Biochemist: How does this starting nanobody sit on HypA, the hydrogenase maturation factor from Rhodobacter capsulatus?

Target: MHEMSIVEGIRTAIEEAARANGFAKVTRVRLEIGRLAGVERAALDFAFDVVLRGSLAEGAAVQIIDLPGQAACFDCGKTVEIEHRLDICPECGGTRLLVQGGDEMRIKDLEVL

Starting design: EVQLVESGGGLVQPGGSLRLSCAASGVTSTFYEMGWFRQAPGKGREFVATHEFSISGERTNYADSVKGRFTISRDNAGNSVYLQMNSLRAEDTAVYYCLFKDLVHIKRGSQYSYWGQGTQVTVSS

Computed backbone of the complex, before any changes:
Amino acid sequence: MHEMSIVEGIRTAIEEAARANGFAKVTRVRLEIGRLAGVERAALDFAFDVVLRGSLAEGAAVQIIDLPGQAACFDCGKTVEIEHRLDICPECGGTRLLVQGGDEMRIKDLEVL
Amino acid sequence: EVQLVESGGGLVQPGGSLRLSCAASGVTSTFYEMGWFRQAPGKGREFVATHEFSISGERTNYADSVKGRFTISRDNAGNSVYLQMNSLRAEDTAVYYCLFKDLVHIKRGSQYSYWGQGTQVTVSS
Repeated sequence: MHEMSIVEGIRTAIEEAARANGFAKVTRVRLEIGRLAGVERAALDFAFDVVLRGSLAEGAAVQIIDLPGQAACFDCGKTVEIEHRLDICPECGGTRLLVQGGDEMRIKDLEVL
Repeated sequence: EVQLVESGGGLVQPGGSLRLSCAASGVTSTFYEMGWFRQAPGKGREFVATHEFSISGERTNYADSVKGRFTISRDNAGNSVYLQMNSLRAEDTAVYYCLFKDLVHIKRGSQYSYWGQGTQVTVSS
């Protein structure tokens, strides 16, 4: 459900880009996806198959660029990588973390004909 | 073919400021990334800052070493980017290179990354 809406947005963005840039077929889509973005990979893969069917991006290779979750730890002062929003600081065990990155999804680039 | 012309380098004292410019010509894509890398004597090229015009919108990124001191910006009307460099330090001494990267790659097509010739920045007393 959530992943379907994400891929519908991706398809719309690609179609708009095709009109702006003049390409008619996409052969690869590279996506940046943060570990904290709440995106399930299997659900995303299914959504791509369904949503891109019949589009200029049907059959395109989809490459995921995995971005680490980043947080500032107010207990030790370090910026740390985390896997989940509820993780503790891997450096000091502190619980006061502010997410600073790894919560987004973006189209990085396209390969076209 | 994309061509890049850099300008704005020079000699400046520690704590001073410089503004670098990079003008791109021959750009045919509406989705691209422009930015700055630098190379100090005897070292490899180091990422400084980028401004991305992707399908997913605009984004800037900075190397940790320049955050809060350097600002990348662009000309709304043209394909130029600027690097405002404040609070300069001796460690910022380097040749600064402009990079252009097309974010729509033509399969088996021409190159999609281009470098400028570089502009020297020297921070010295």

Structural biologist: Every structure and binding outcome here is predicted, not measured. Numbering runs sequentially along each chain. The binder's CDR1 meets the target helix around Ala17 and Asn21, while CDR3 pairs backbone to backbone with the target strand at Leu110 and Val112. CDR2 covers target Arg106 and Ile107, and binder Glu33 and Glu52 form salt bridges with the target's Arg106–Lys108 patch.

Biochemist: How does a candidate with p.Thr30Arg and p.Ile55Val rank against the start?

Structural biologist: Above it in predicted binding, so it becomes the running best. In CDR1, Arg30 keeps the backbone hydrogen bond to target Asn21 and adds contact with target Ala20. In CDR2, the smaller Val55 still touches target Ala17 and Ile107 but loses Ala13 and Leu110. Either swap could account for the gain.

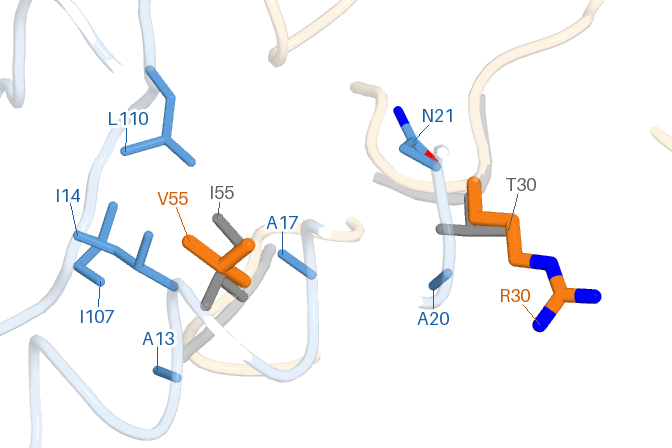
The p.Thr30Arg and p.Ile55Val swaps, old side chains gray and new orange, with target residues including Ala17, Ala20, Asn21 and Ile107 in blue. In every panel, a dashed line is a polar contact in that particular model; the discussion ignores those that don't recur across predictions.

Biochemist: I can only afford improvements. Does p.Glu52Gln with p.Leu103Ser qualify?

Structural biologist: It doesn't; predicted binding drops sharply, and no reliable pose emerges. Binder Glu52 pairs with target Arg106 and Lys108, and binder Leu103 rests against target Asp109. Losing the charge, the packing or both may be responsible.

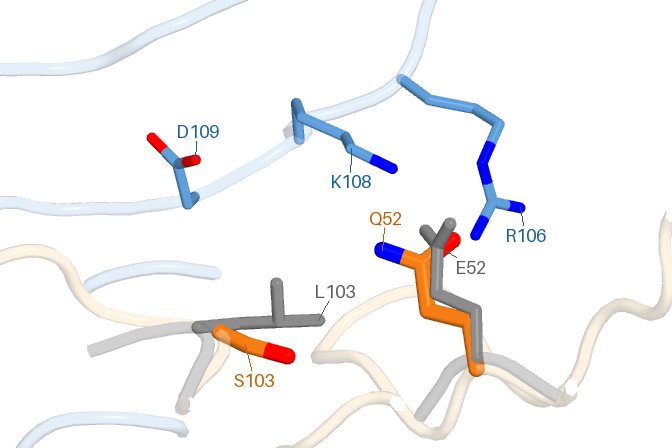
The p.Glu52Gln and p.Leu103Ser swaps overlaid on the earlier pose, near target Arg106, Lys108 and Asp109.

Biochemist: Tell me whether p.Ser54Ile with p.Leu103Trp affects binding.

Structural biologist: It seems to: modelled binding weakens greatly, and the binder's placement is uncertain. Isoleucine cannot reproduce Ser54's hydrogen bond to target Arg106, and tryptophan might crowd the target strand near Asp109. This pair cannot separate those effects.

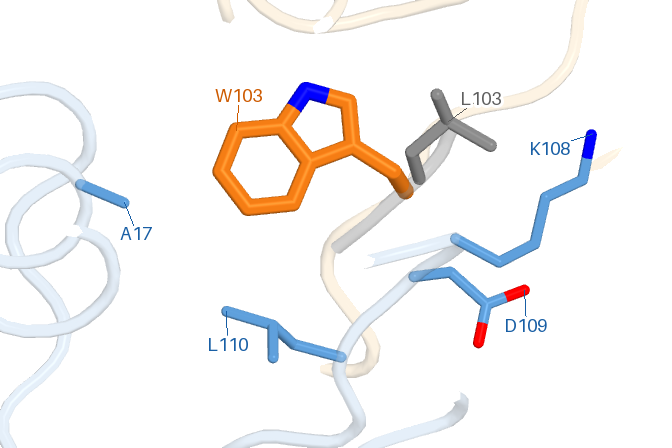
The p.Leu103Trp swap overlaid on the earlier pose, near target Ala17, Lys108, Asp109 and Leu110.

Biochemist: Does p.His105Ile hurt?

Structural biologist: No, predicted binding is essentially unchanged, so histidine stays. This CDR3 position loses contact with target Asp109 but keeps its backbone hydrogen bonds to target Leu110 and Val112, suggesting that the backbone matters most here.

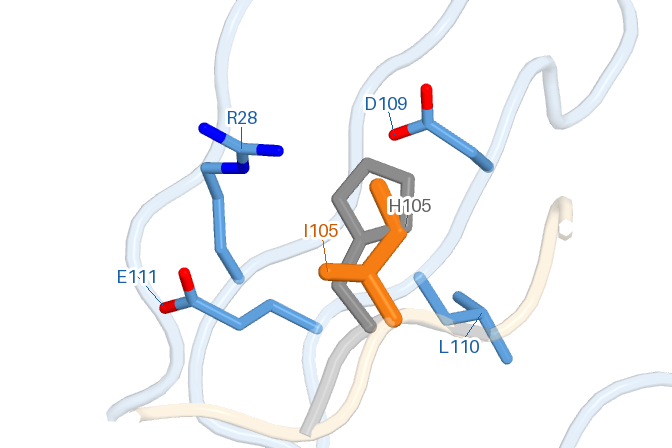
The p.His105Ile swap beside target Arg28, Asp109, Leu110 and Glu111.

Biochemist: Is p.Glu52Trp harmful or helpful?

Structural biologist: Very harmful in the prediction, with no dependable pose. A bulky neutral ring replaces the carboxylate bridging target Arg106 and Lys108, probably a poor match for that positive patch.

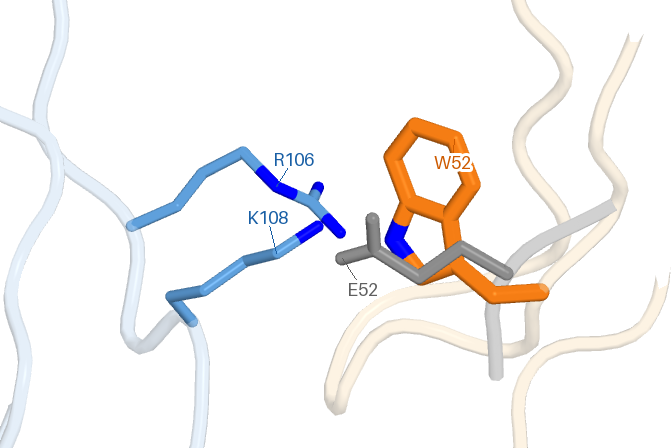
The p.Glu52Trp swap overlaid on the earlier pose, near target Arg106 and Lys108.

Biochemist: Evaluate p.Ser54Ile alone: better binder, worse or equivalent?

Structural biologist: Predicted to be far worse. Packing replaces the hydrogen bond to target Arg106, and the binder shifts. Its Phe31 leaves target Ala20 and Asn21 for Ile107 and Leu110, and its Glu33 switches from target Lys108 to Arg106. The branched side chain may not fit, and it could explain the earlier loss without p.Leu103Trp.

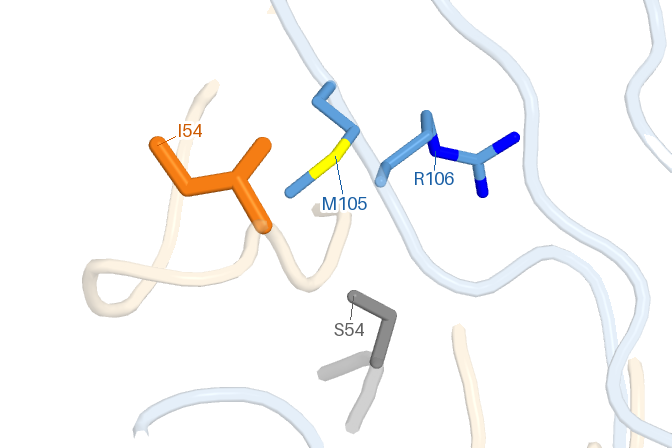
The p.Ser54Ile swap near target Met105 and Arg106, with the old binder overlaid on the new pose.

Biochemist: Where does p.Phe31Arg rank against the running best?

Structural biologist: Far below it in computed binding. The CDR1 phenylalanine lies against target Ala17, Ala20 and Asn21, whereas arginine only grazes the last two. That alanine-rich helix face probably suits a hydrophobic ring better than a flexible, charged chain.

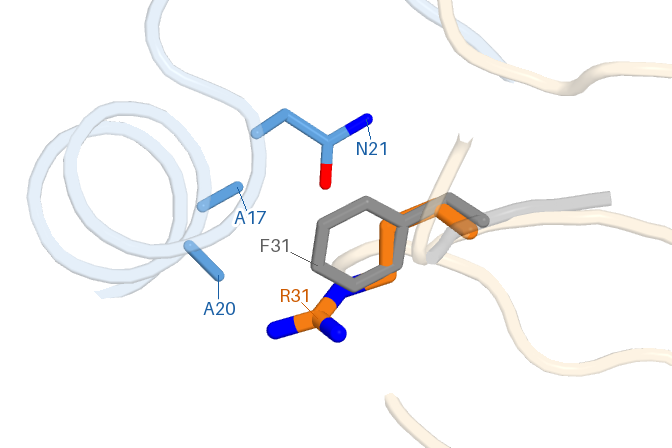
The p.Phe31Arg swap beside target Ala17, Ala20 and Asn21.

Biochemist: Does p.Arg30Tyr qualify as an improvement?

Structural biologist: It doesn't; predicted binding is flat, and arginine stays. Both residues touch target Ala20 and hydrogen-bond through their backbone to target Asn21, so the positive charge seems dispensable.

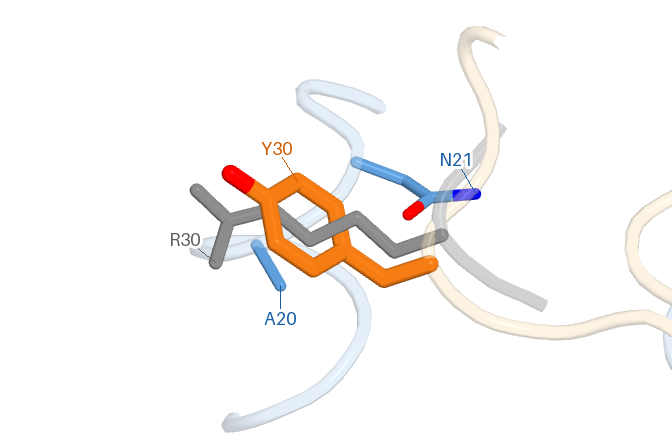
The p.Arg30Tyr swap beside target Ala20 and Asn21.

Biochemist: Does p.Ser54Gly affect binding?

Structural biologist: It seems to: predicted binding improves, making this the running best. Glycine gives up the hydrogen bond to target Arg106 and hardly contacts it, so the contacts don't explain the gain. Given the isoleucine result, small size or backbone freedom may matter more in this part of CDR2.

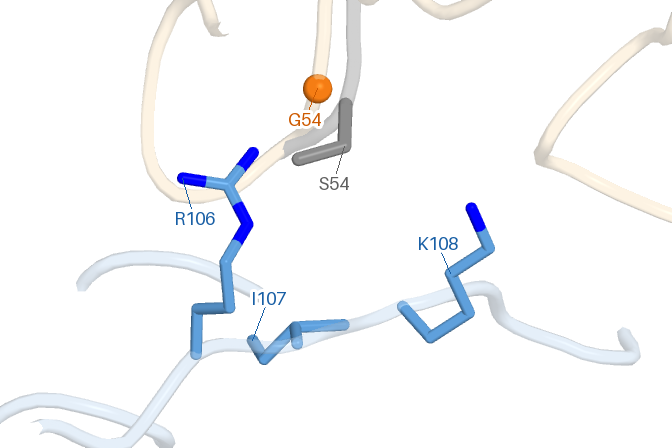
The p.Ser54Gly swap beside target Arg106, Ile107 and Lys108.

Biochemist: Does p.Arg59Trp with p.Ile106Phe hurt?

Structural biologist: Yes, it hurts modelled binding. In CDR3, Phe106 nestles against target Phe23, Val112 and Leu113, where isoleucine only brushes Val112. In CDR2, Trp59 still touches target Arg106 and removes a like charge nearby, but loses the salt bridge to target Glu32. Target Arg106 also loses its bonds to binder Glu52 and Gly57. The polar losses may outweigh the added packing, though neither swap is isolated.

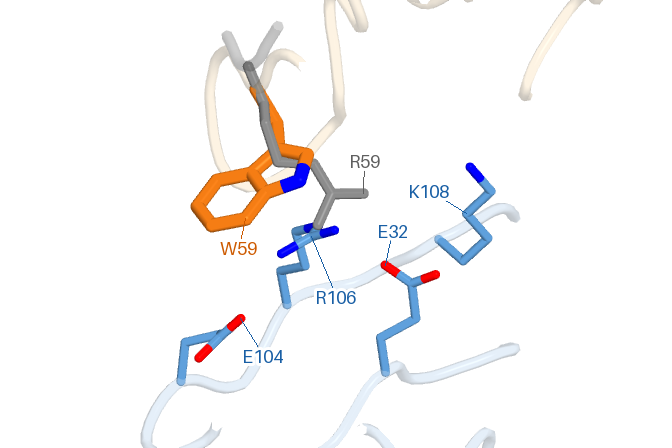
The p.Arg59Trp swap beside target Glu32, Glu104, Arg106 and Lys108.

Biochemist: Is p.Ser56Arg helpful or harmful?

Structural biologist: Strongly harmful by prediction, leaving no trustworthy pose. Binder Ser56 tucks against target Arg106 and hydrogen-bonds to the backbone of target Ile107. Arginine is probably too large there, and brings positive charge to an already positive patch.

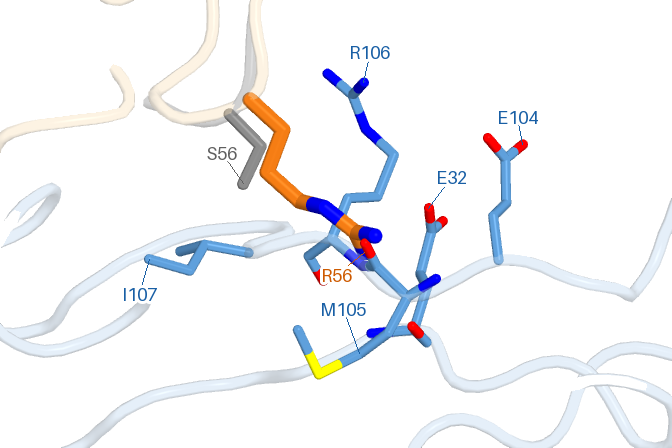
The p.Ser56Arg swap overlaid on the earlier pose, near target Glu32, Met105, Arg106 and Ile107.

Biochemist: Evaluate p.Ser29Met with p.Gly57Ala: better, worse or equivalent?

Structural biologist: A much worse predicted binder, with its placement unresolved. Methionine removes the serine that hydrogen-bonds to target Asn21, while alanine might distort the CDR2 backbone where Gly57 bonds to target Arg106. Either could be the cause.

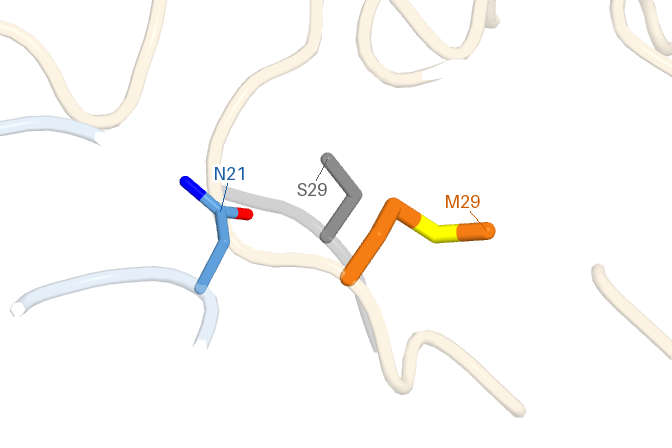
The p.Ser29Met swap beside target Asn21.

Biochemist: How does p.Lys107Arg rank?

Structural biologist: About level with the running best in predicted binding, so lysine stays. Both long CDR3 side chains lie against target Glu111 and Leu113, and the backbone pairing with target Val112 persists.

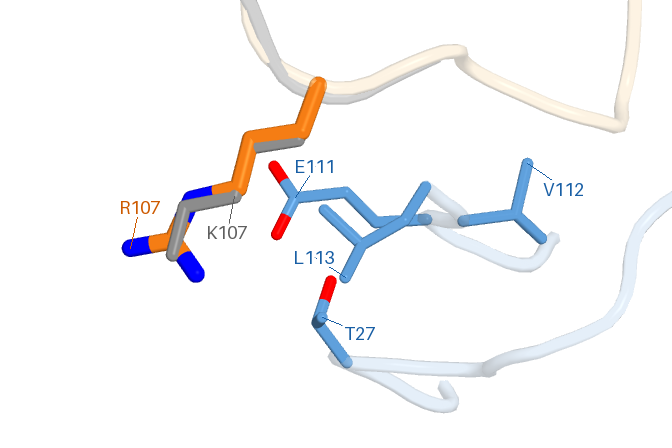
The p.Lys107Arg swap beside target Thr27, Glu111, Val112 and Leu113.

Biochemist: Does p.Ser56Ile with p.Val104Pro earn a place in my budget?

Structural biologist: It doesn't; expected binding falls steeply, and the pose changes. Binder Ile56 touches target Ile10 and Arg106 but loses the hydrogen bond to target Ile107. Binder position 104 moves from target Phe23 and Val112 to Ala13, Ile107 and Leu110. The missing hydroxyl or proline's disruption of strand pairing could each contribute.

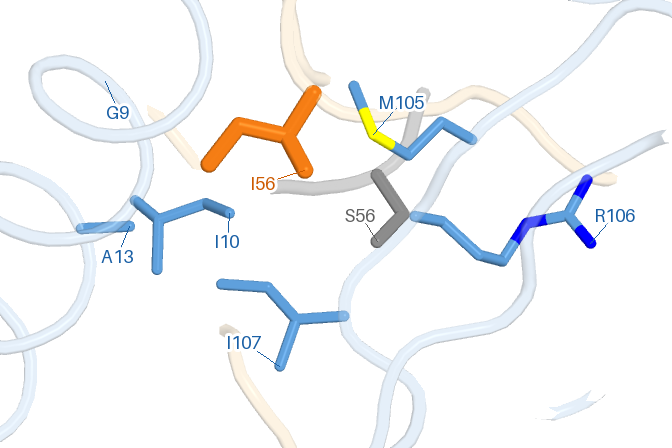
The p.Ser56Ile swap near target Ile10, Arg106 and Ile107, with the old binder overlaid on the new pose.

Biochemist: Tell me whether p.Phe31Tyr with p.Val104Tyr changes binding.

Structural biologist: It seems to: predicted binding weakens severely, with no convincing pose. Binder Phe31 lies on the target helix, and binder Val104 against target Phe23 and Val112. An added hydroxyl at the first site or bulk at the second may spoil the fit.

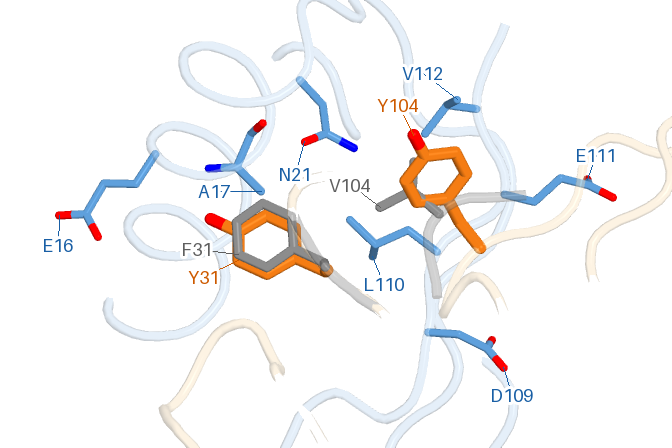
The p.Phe31Tyr and p.Val104Tyr swaps overlaid on the earlier pose, near target Ala17, Asn21, Leu110 and Val112.

Biochemist: Does p.Glu52Asp hurt?

Structural biologist: Yes, computed binding is weaker. Aspartate keeps the salt bridge to target Arg106 but loses the one to Lys108, suggesting that reach matters as well as charge.

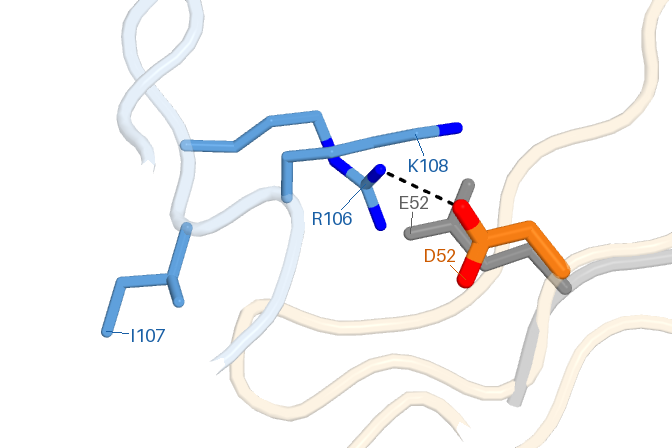
The p.Glu52Asp swap beside target Arg106, Ile107 and Lys108.

Biochemist: Which design is best overall?

Structural biologist: The one carrying p.Thr30Arg, p.Ser54Gly and p.Ile55Val. It is predicted to bind far better than the start, with a confidently modelled interface.

Final design: EVQLVESGGGLVQPGGSLRLSCAASGVTSRFYEMGWFRQAPGKGREFVATHEFGVSGERTNYADSVKGRFTISRDNAGNSVYLQMNSLRAEDTAVYYCLFKDLVHIKRGSQYSYWGQGTQVTVSS

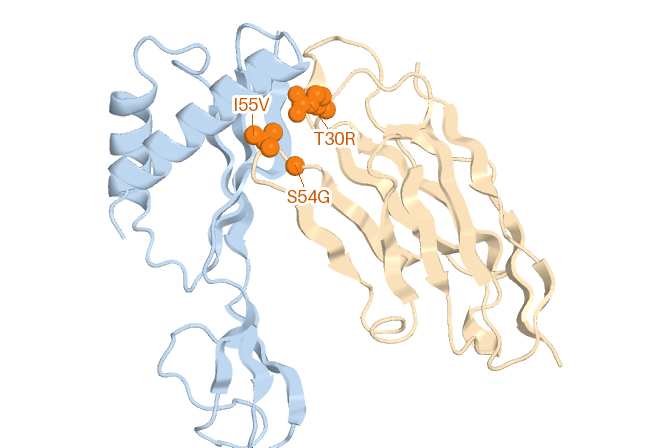
The final complex, target pale blue and binder pale orange, with side chains that differ from the start as orange spheres.

Biochemist: So what does this target want from a binder?

Structural biologist: The predictions favor glutamate at binder position 52, long enough to reach both target Arg106 and Lys108, and phenylalanine at 31 against the target helix. They favor a compact CDR2, with glycine at 54 and a small hydrogen-bonding serine at 56. The best design also has hydrophobic Val55 and keeps the polar contacts of its Ser29, Glu33, Gly57 and Arg59, though none is tested alone.

In CDR3, they favor preserving the backbone pairing with target Leu110 and Val112, with binder Leu103 and Val104 retained for packing. Binder positions 30, 105 and 107 tolerate the alternatives tried. The predictions argue against bulk at 54 or 56, arginine at 31, and shortening or neutralizing the acid at 52.